Interviewer: Which surface of the target does this minibinder cover?

Designer: A mostly helical face of a DUF6455 family protein from Tateyamaria sp., where hydrophobic side chains lie among charged ones. All structures and changes in binding here are computed, and none is confirmed by measurement.

Interviewer: The target sequence is: MTTNRLKLFAGIVDQMAHTRGVDLEQAALRGDISTDDISDLVLRCAECTQTQTCQNWLVDQVGTVSDTPRYCRNAHAFRALALASARDT

The starting binder is: DRERDILQDPQSYSGLLIYALAALKLASGRADLPNRLTEILQEFLAKIGIDYDPATGRLIAGPNFDPAKRSRDLRAELDQRLDDILDEAEDSD

The two are predicted to dock like this:
């Protein structure tokens, strides 16, 4: 995998987390997610066959949403992180 | 520009961290690359007082933690360092 593609998927993971109201750095500092698990979010995103659809969806989002698109391979992880984040406020 | 800002925002601190952690995982088993990436991450996180513990996979706010030290210049420096090391190690071309 090239560095340009890796940056692409890392950016998608970060943007998707933010649309779910999650800051992954803050979640890691709280102990809600490990650095290894953050890496796995990116690698699962890299396995997705719907990357263009996902990018188009992300471009249209304003603010936070209650769930990821149905095809997101990280949907379960983001749901868990959003719940943990809500408990910490 | 809008797509560029969303997908390639190197000024996002969390996005750059996520990129670096993914690169570290992919570097597994590649000679000295994991050690070099870990050192870069520890160096840059330490500048804002975050301890990265690769043995536990934790980020820990240390005694000198100061999020106000997060800066555009620091993030740009980290991005450049990561690009340099990964481009140097990349052999797909």
């Amino acid at each position: 995998m090239t560095t340009n593609r890796l940056k692409l998927f890392a950016g998608i993971v970060d943007q998707m987390a933010h649309t779910r109201g999650v800051d992954l750095e803050q979640a890691a500092l709280r102990g809600d997610i490990s650095t290894d698990d953050i890496s796995d979010l990116v690698l699962r995103c890299a396995e997705c066959t719907q990357t263009q659809t996902c990018q188009n969806w992300l471009v249209d989002q304003v603010g936070t949403v209650s769930d990821t698109p149905r095809y997101c391979r990280n949907a379960h992880a983001f749901r868990a992180l959003a719940l943990a984040s809500a408990r910490d406020t | 520009d809008r797509e560029r800002d969303i997908l390639q925002d190197p000024q996002s601190y969390s996005g750059l961290l996520i990129y670096a952690l993914a690169a570290l995982k992919l570097a597994s088993g590649r000679a000295d690359l994991p050690n070099r990436l870990t050192e870069i991450l520890q160096e840059f996180l330490a500048k804002i007082g975050i301890d990265y513990d690769p043995a536990t996979g934790r980020l820990i706010a240390g005694p000198n933690f100061d999020p106000a030290k997060r800066s555009r210049d620091l993030r740009a420096e980290l991005d450049q360092r990561l690009d340099d090391i990964l481009d140097e190690a990349e052999d797909s071309d």

Each step alters the baseline, the best design so far. What does S14R/L86M do? Binder S14 hydrogen-bonds to target D14, and binder L86 rests on target T3.

Designer: It is computed to be neutral. Arginine forms salt bridges with target D14 and D23, and methionine keeps the T3 contact. Exposed charge pairs may gain little over contact with water.

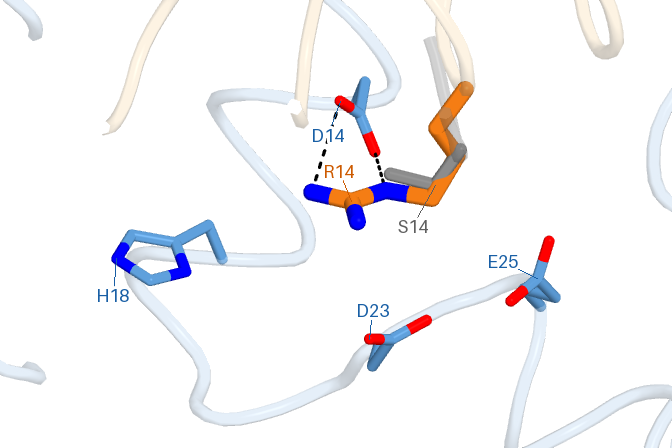
S14R near target D14, H18, D23 and E25, with the old side chain gray, the new one orange and target residues blue. Dashes in these pictures mark polar contacts in a single prediction; the text follows the consensus of the predictions, so the two can differ.

Interviewer: And Q11F/S14R? Loop residue Q11 has no lasting contact, while S14 holds target D14.

Designer: The prediction is again level. Phenylalanine leans on target K7 and arginine makes both bridges, without a net benefit.

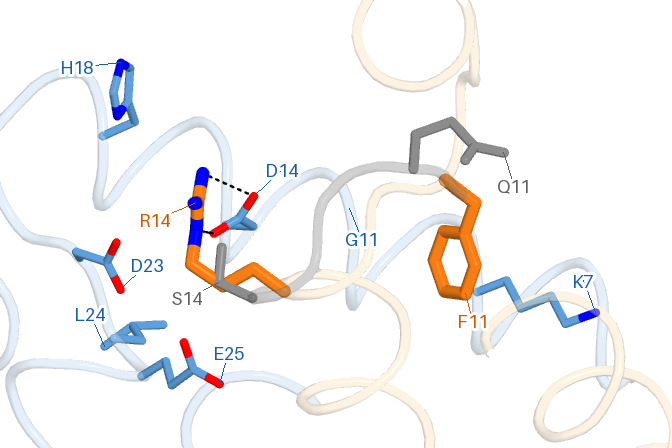
Q11F/S14R near target K7, D14, D23 and E25.

Interviewer: What about L21N/D83S? L21, in helix 2, packs against target T35 and I38; D83, in helix 4, pairs with target K7.

Designer: That is computed to be strongly unfavorable. Asparagine loses I38, and serine reduces the salt bridge to a hydrogen bond. A polar group may suit the hydrophobic I38 site poorly, though either swap could contribute.

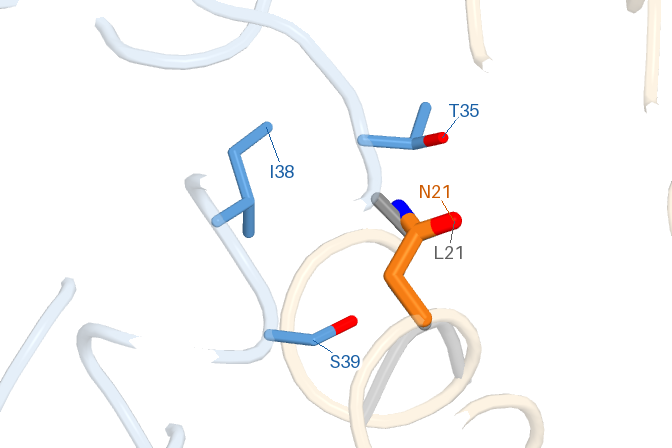
L21N beside target T35, I38 and S39.

Interviewer: I18F/A22W changes helix 2, where I18 touches target A10, D14, L24 and I38, and A22 touches L6 and V42. What happens?

Designer: It is computed to be very unfavorable, with no reliable placement of the binder. One or both aromatics probably crowd a close fit.

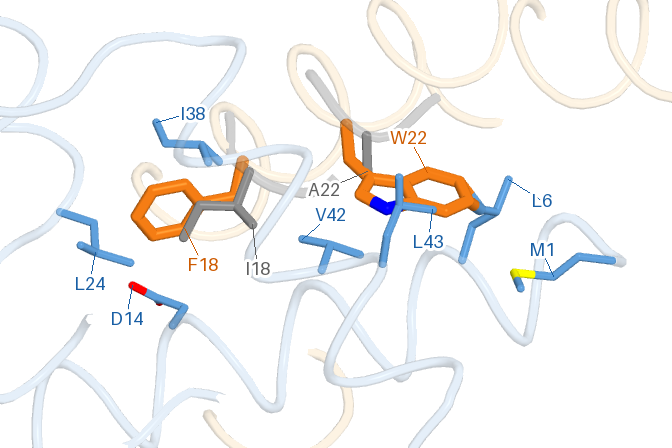
I18F/A22W among target L6, D14, L24, I38 and V42.

Interviewer: How does I6A/D83T fare? I6, in helix 1, makes no regular contact, and D83 bridges to target K7.

Designer: It comes out neutral. Alanine stays clear, and threonine hydrogen-bonds to K7. The bridge looks dispensable, which points toward L21N as the earlier problem.

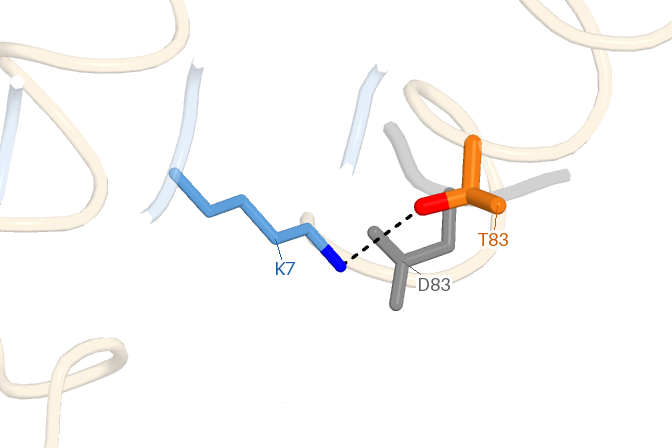
D83T beside target K7.

Interviewer: On the strands, I50 touches target L29, and L59 touches A28 and T35. What of I50V/L59F?

Designer: Predicted binding hardly moves. Valine retains L29, while phenylalanine adds target E25 and L29. This patch seems to accept hydrophobic residues of different sizes.

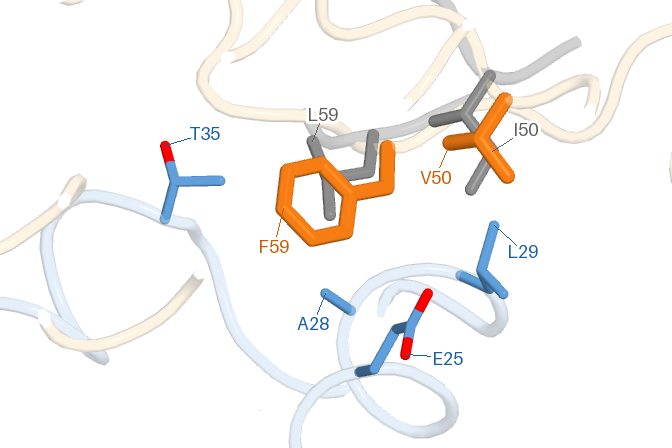
I50V/L59F against target E25, A28, L29 and T35.

Interviewer: And I6L/Y52W, with I6 off the interface and strand residue Y52 against target T35?

Designer: The pair is computed to be neutral. Leucine reaches target Q15. Tryptophan packs against and hydrogen-bonds to T35, but binder G57 loses one bond there, perhaps an even trade.

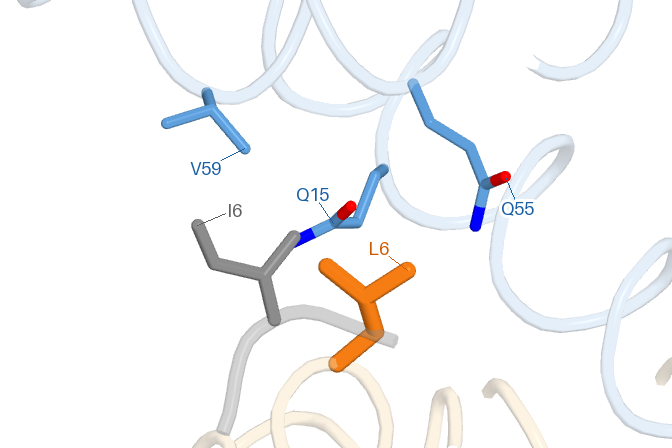
I6L near target Q15, Q55 and V59.

Interviewer: What about L21M/Y52R/L86K? L21 meets target T35 and I38, Y52 meets T35, and L86 meets T3.

Designer: Together they are computed to be highly unfavorable, and the binding arrangement becomes uncertain. Charges replacing packing residues could be responsible, as could the methionine.

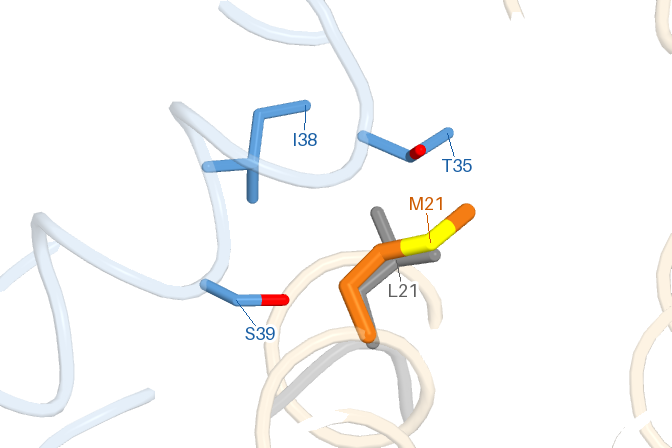
L21M beside target T35, I38 and S39.

Interviewer: In helix 2, K25 bridges to target D36 and D40 and lies along S39 and L43. I48, in helix 3, only grazes E25. What does K25A/I48L do?

Designer: It is computed to be sharply unfavorable, leaving no trustworthy model of the complex. Alanine lacks both lysine's charge and its reach, making it the likelier cause.

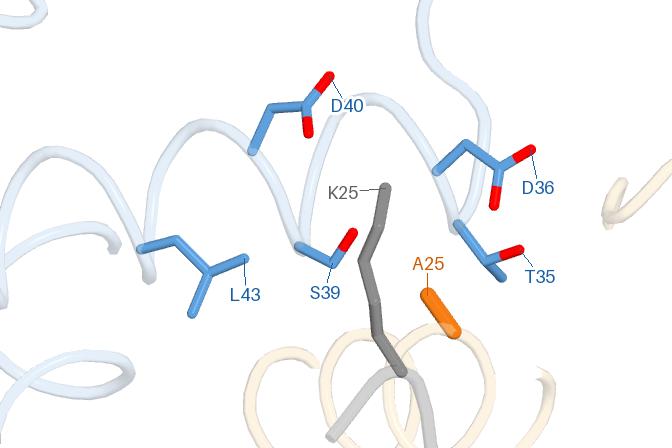
K25A facing target D36, S39, D40 and L43.

Interviewer: And L21M/K25L, at the residue on target T35 and I38 and the lysine between the aspartates?

Designer: This too is computed to be very unfavorable. Methionine keeps the old contacts and leucine still touches target S39 and L43, but both salt bridges vanish. That suggests the charge matters, although L21M is never seen alone.

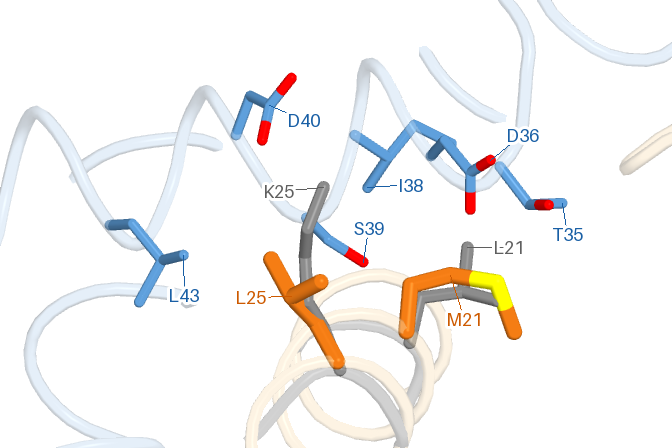
L21M/K25L near target D36, I38, D40 and L43.

Interviewer: What comes of I50V/L59R, where I50 covers target L29 and L59 covers A28 and T35?

Designer: It is computed to be strongly unfavorable, and the binder finds no convincing position. Since I50V is tolerated alongside L59F, the likely trouble is arginine's charge on a largely hydrophobic patch.

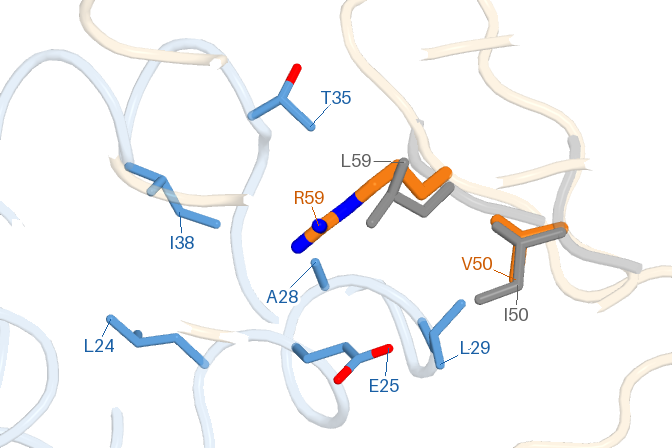
I50V/L59R near target A28, L29, T35 and I38.

Interviewer: And I6A/R58A/A76I? Strand residue R58 just brushes target A28, L29, G31 and T35; I6 and A76, in helix 4, have no consistent partners.

Designer: The modelled effect is neutral. None of the replacements holds a contact, so these positions appear peripheral.

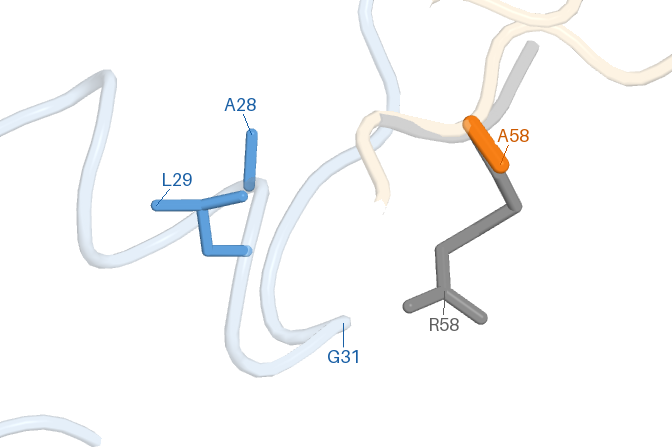
R58A near target A28, L29 and G31.

Interviewer: How about L17I/F65Y? L17, in helix 2, rests on target E25, and loop residue F65 skims L29.

Designer: This is computed to be favorable and becomes the baseline. Isoleucine lets go of E25, but tyrosine hydrogen-bonds to target E25 and Q26 and packs against E25 and L29. Binder I50 gains E25 and A61 gains L29, while I18 loses L24. Tyrosine's hydroxyl plausibly suits this polar rim, though neither swap is isolated.

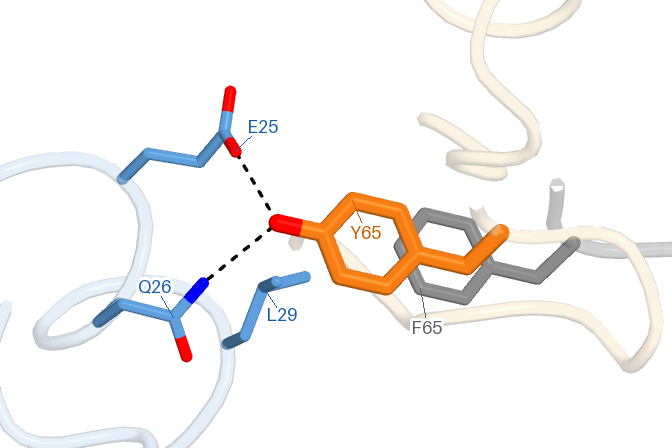
F65Y beside target E25, Q26 and L29.

Interviewer: In that baseline, I6 touches target Q55, D79 in helix 4 bridges to K7, and L86 touches T3. What does I6A/D79Q/L86M do?

Designer: It is computed to be favorable, so all three carry forward. Alanine and glutamine give up their contacts, and methionine stays on T3. The contacts do not explain the gain.

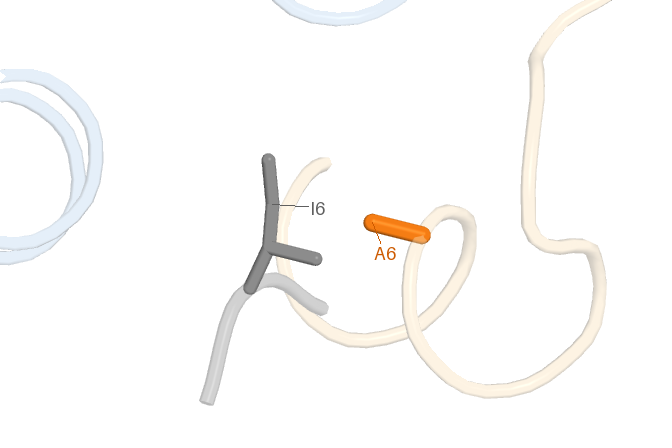
I6A, with the old binder laid onto the new pose and no target residue close enough to draw.

Interviewer: And Q8G/Q11F/S14R? Q8, in helix 1, has no partner, Q11 now hydrogen-bonds to the backbone of target K7, and S14 bonds to D14.

Designer: The combination is computed to be unfavorable. Arginine bridges to D14, but phenylalanine loses the backbone bond. Q11F/S14R is neutral on the starting binder, so the cost may come from this newer bond or from glycine loosening the helix.

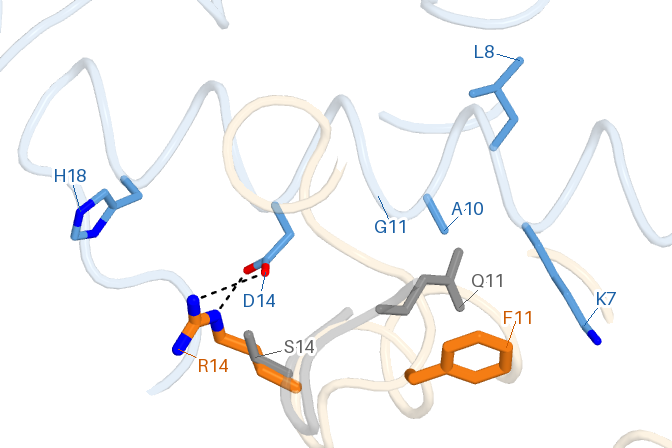
Q11F/S14R near target K7, A10, G11 and D14.

Interviewer: What about Y19Q/Y52Q? Y19, in helix 2, lies on target L6 and K7, and Y52 on T35.

Designer: It is computed to be unfavorable. Q19 keeps its partners and adds target A10, but Q52 leaves T35, and binder A22 and L26 slip off L6. Glutamine probably cannot match a ring's broad packing at one or both sites.

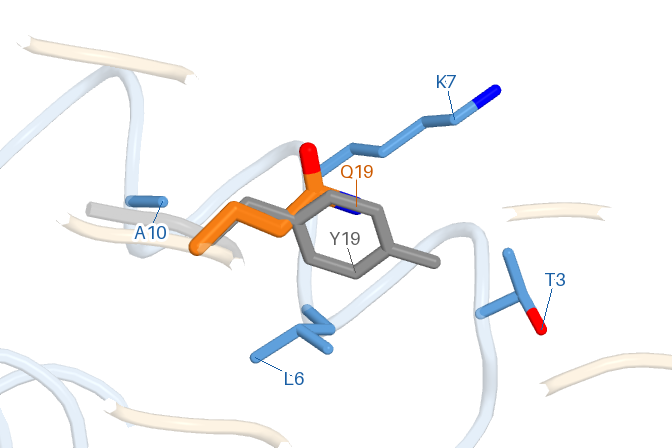
Y19Q near target T3, L6, K7 and A10.

Interviewer: And E3D/A22P/Y52W? E3, in helix 1, is away from the target, A22 touches L6 and V42, and Y52 touches T35.

Designer: That is computed to be heavily unfavorable. Aspartate stays clear, tryptophan bonds to T35, and proline adds target S39 and L43, yet binder S14, A61 and Y65 each lose a contact. With Y52W tolerated earlier, proline distorting helix 2 is the likeliest explanation.

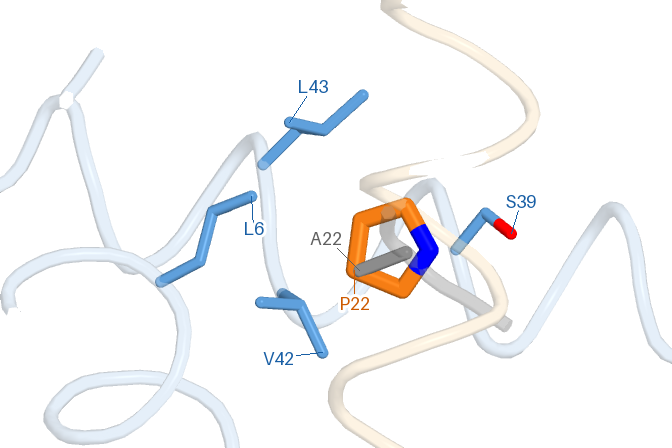
A22P among target L6, S39, V42 and L43.

Interviewer: What does D9G/S14R do, with loop residue D9 lacking a partner and S14 on target D14?

Designer: It is computed to be neutral. Arginine bridges to D14, glycine grazes target K7, L8 and G11, and binder P10 meets K7 as Q11 loses its bond there. These shifts may cancel.

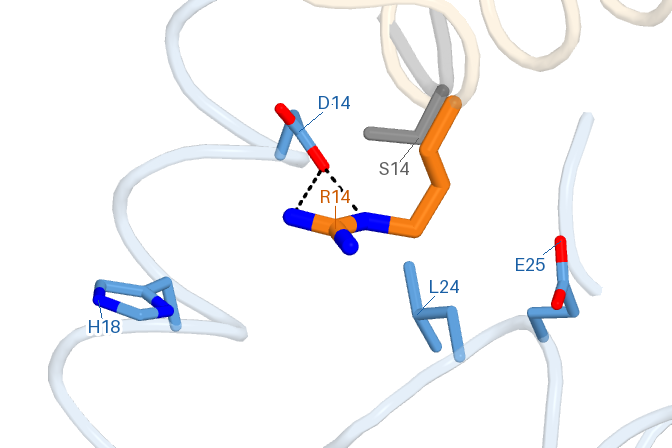
S14R near target D14, H18, L24 and E25.

Interviewer: Which design is best overall?

Designer: The one carrying I6A/L17I/F65Y/D79Q/L86M, which has a confidently modelled interface and is predicted to bind better than the start.

Its sequence is: DRERDALQDPQSYSGLIIYALAALKLASGRADLPNRLTEILQEFLAKIGIDYDPATGRLIAGPNYDPAKRSRDLRAELQQRLDDIMDEAEDSD

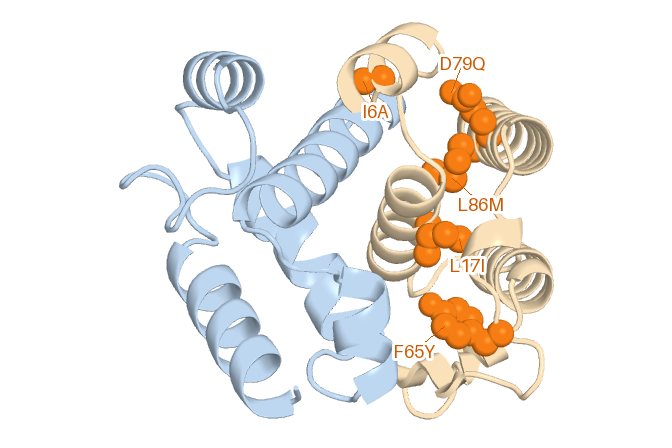
The final complex, with the target pale blue, the binder pale orange and side chains that differ from the start as orange spheres.

Interviewer: So what does this target want from a binder?

Designer: The predictions favor an intact helix 2 with closely fitted side chains: I18 and L21 against target I38, small A22 against L6 and V42, and Y19 and L26 over L6. They also favor the positive K25 facing target D36 and D40.

Beside that helix, they favor an aromatic at binder 52 on target T35, a backbone bond from G57 to T35, and hydrophobic residues at binder 50 and 59 around target A28 and L29. Binder Y65 appears to suit the rim at target E25 and Q26. Extra salt bridges from binder 14 bring no predicted gain, and those to target K7 seem individually expendable.

Though inferred from combined swaps, the things to avoid are added bulk at binder 18 and 22, proline within helix 2, an uncharged residue at 25, and polar or charged replacements at 21, 52 and 59.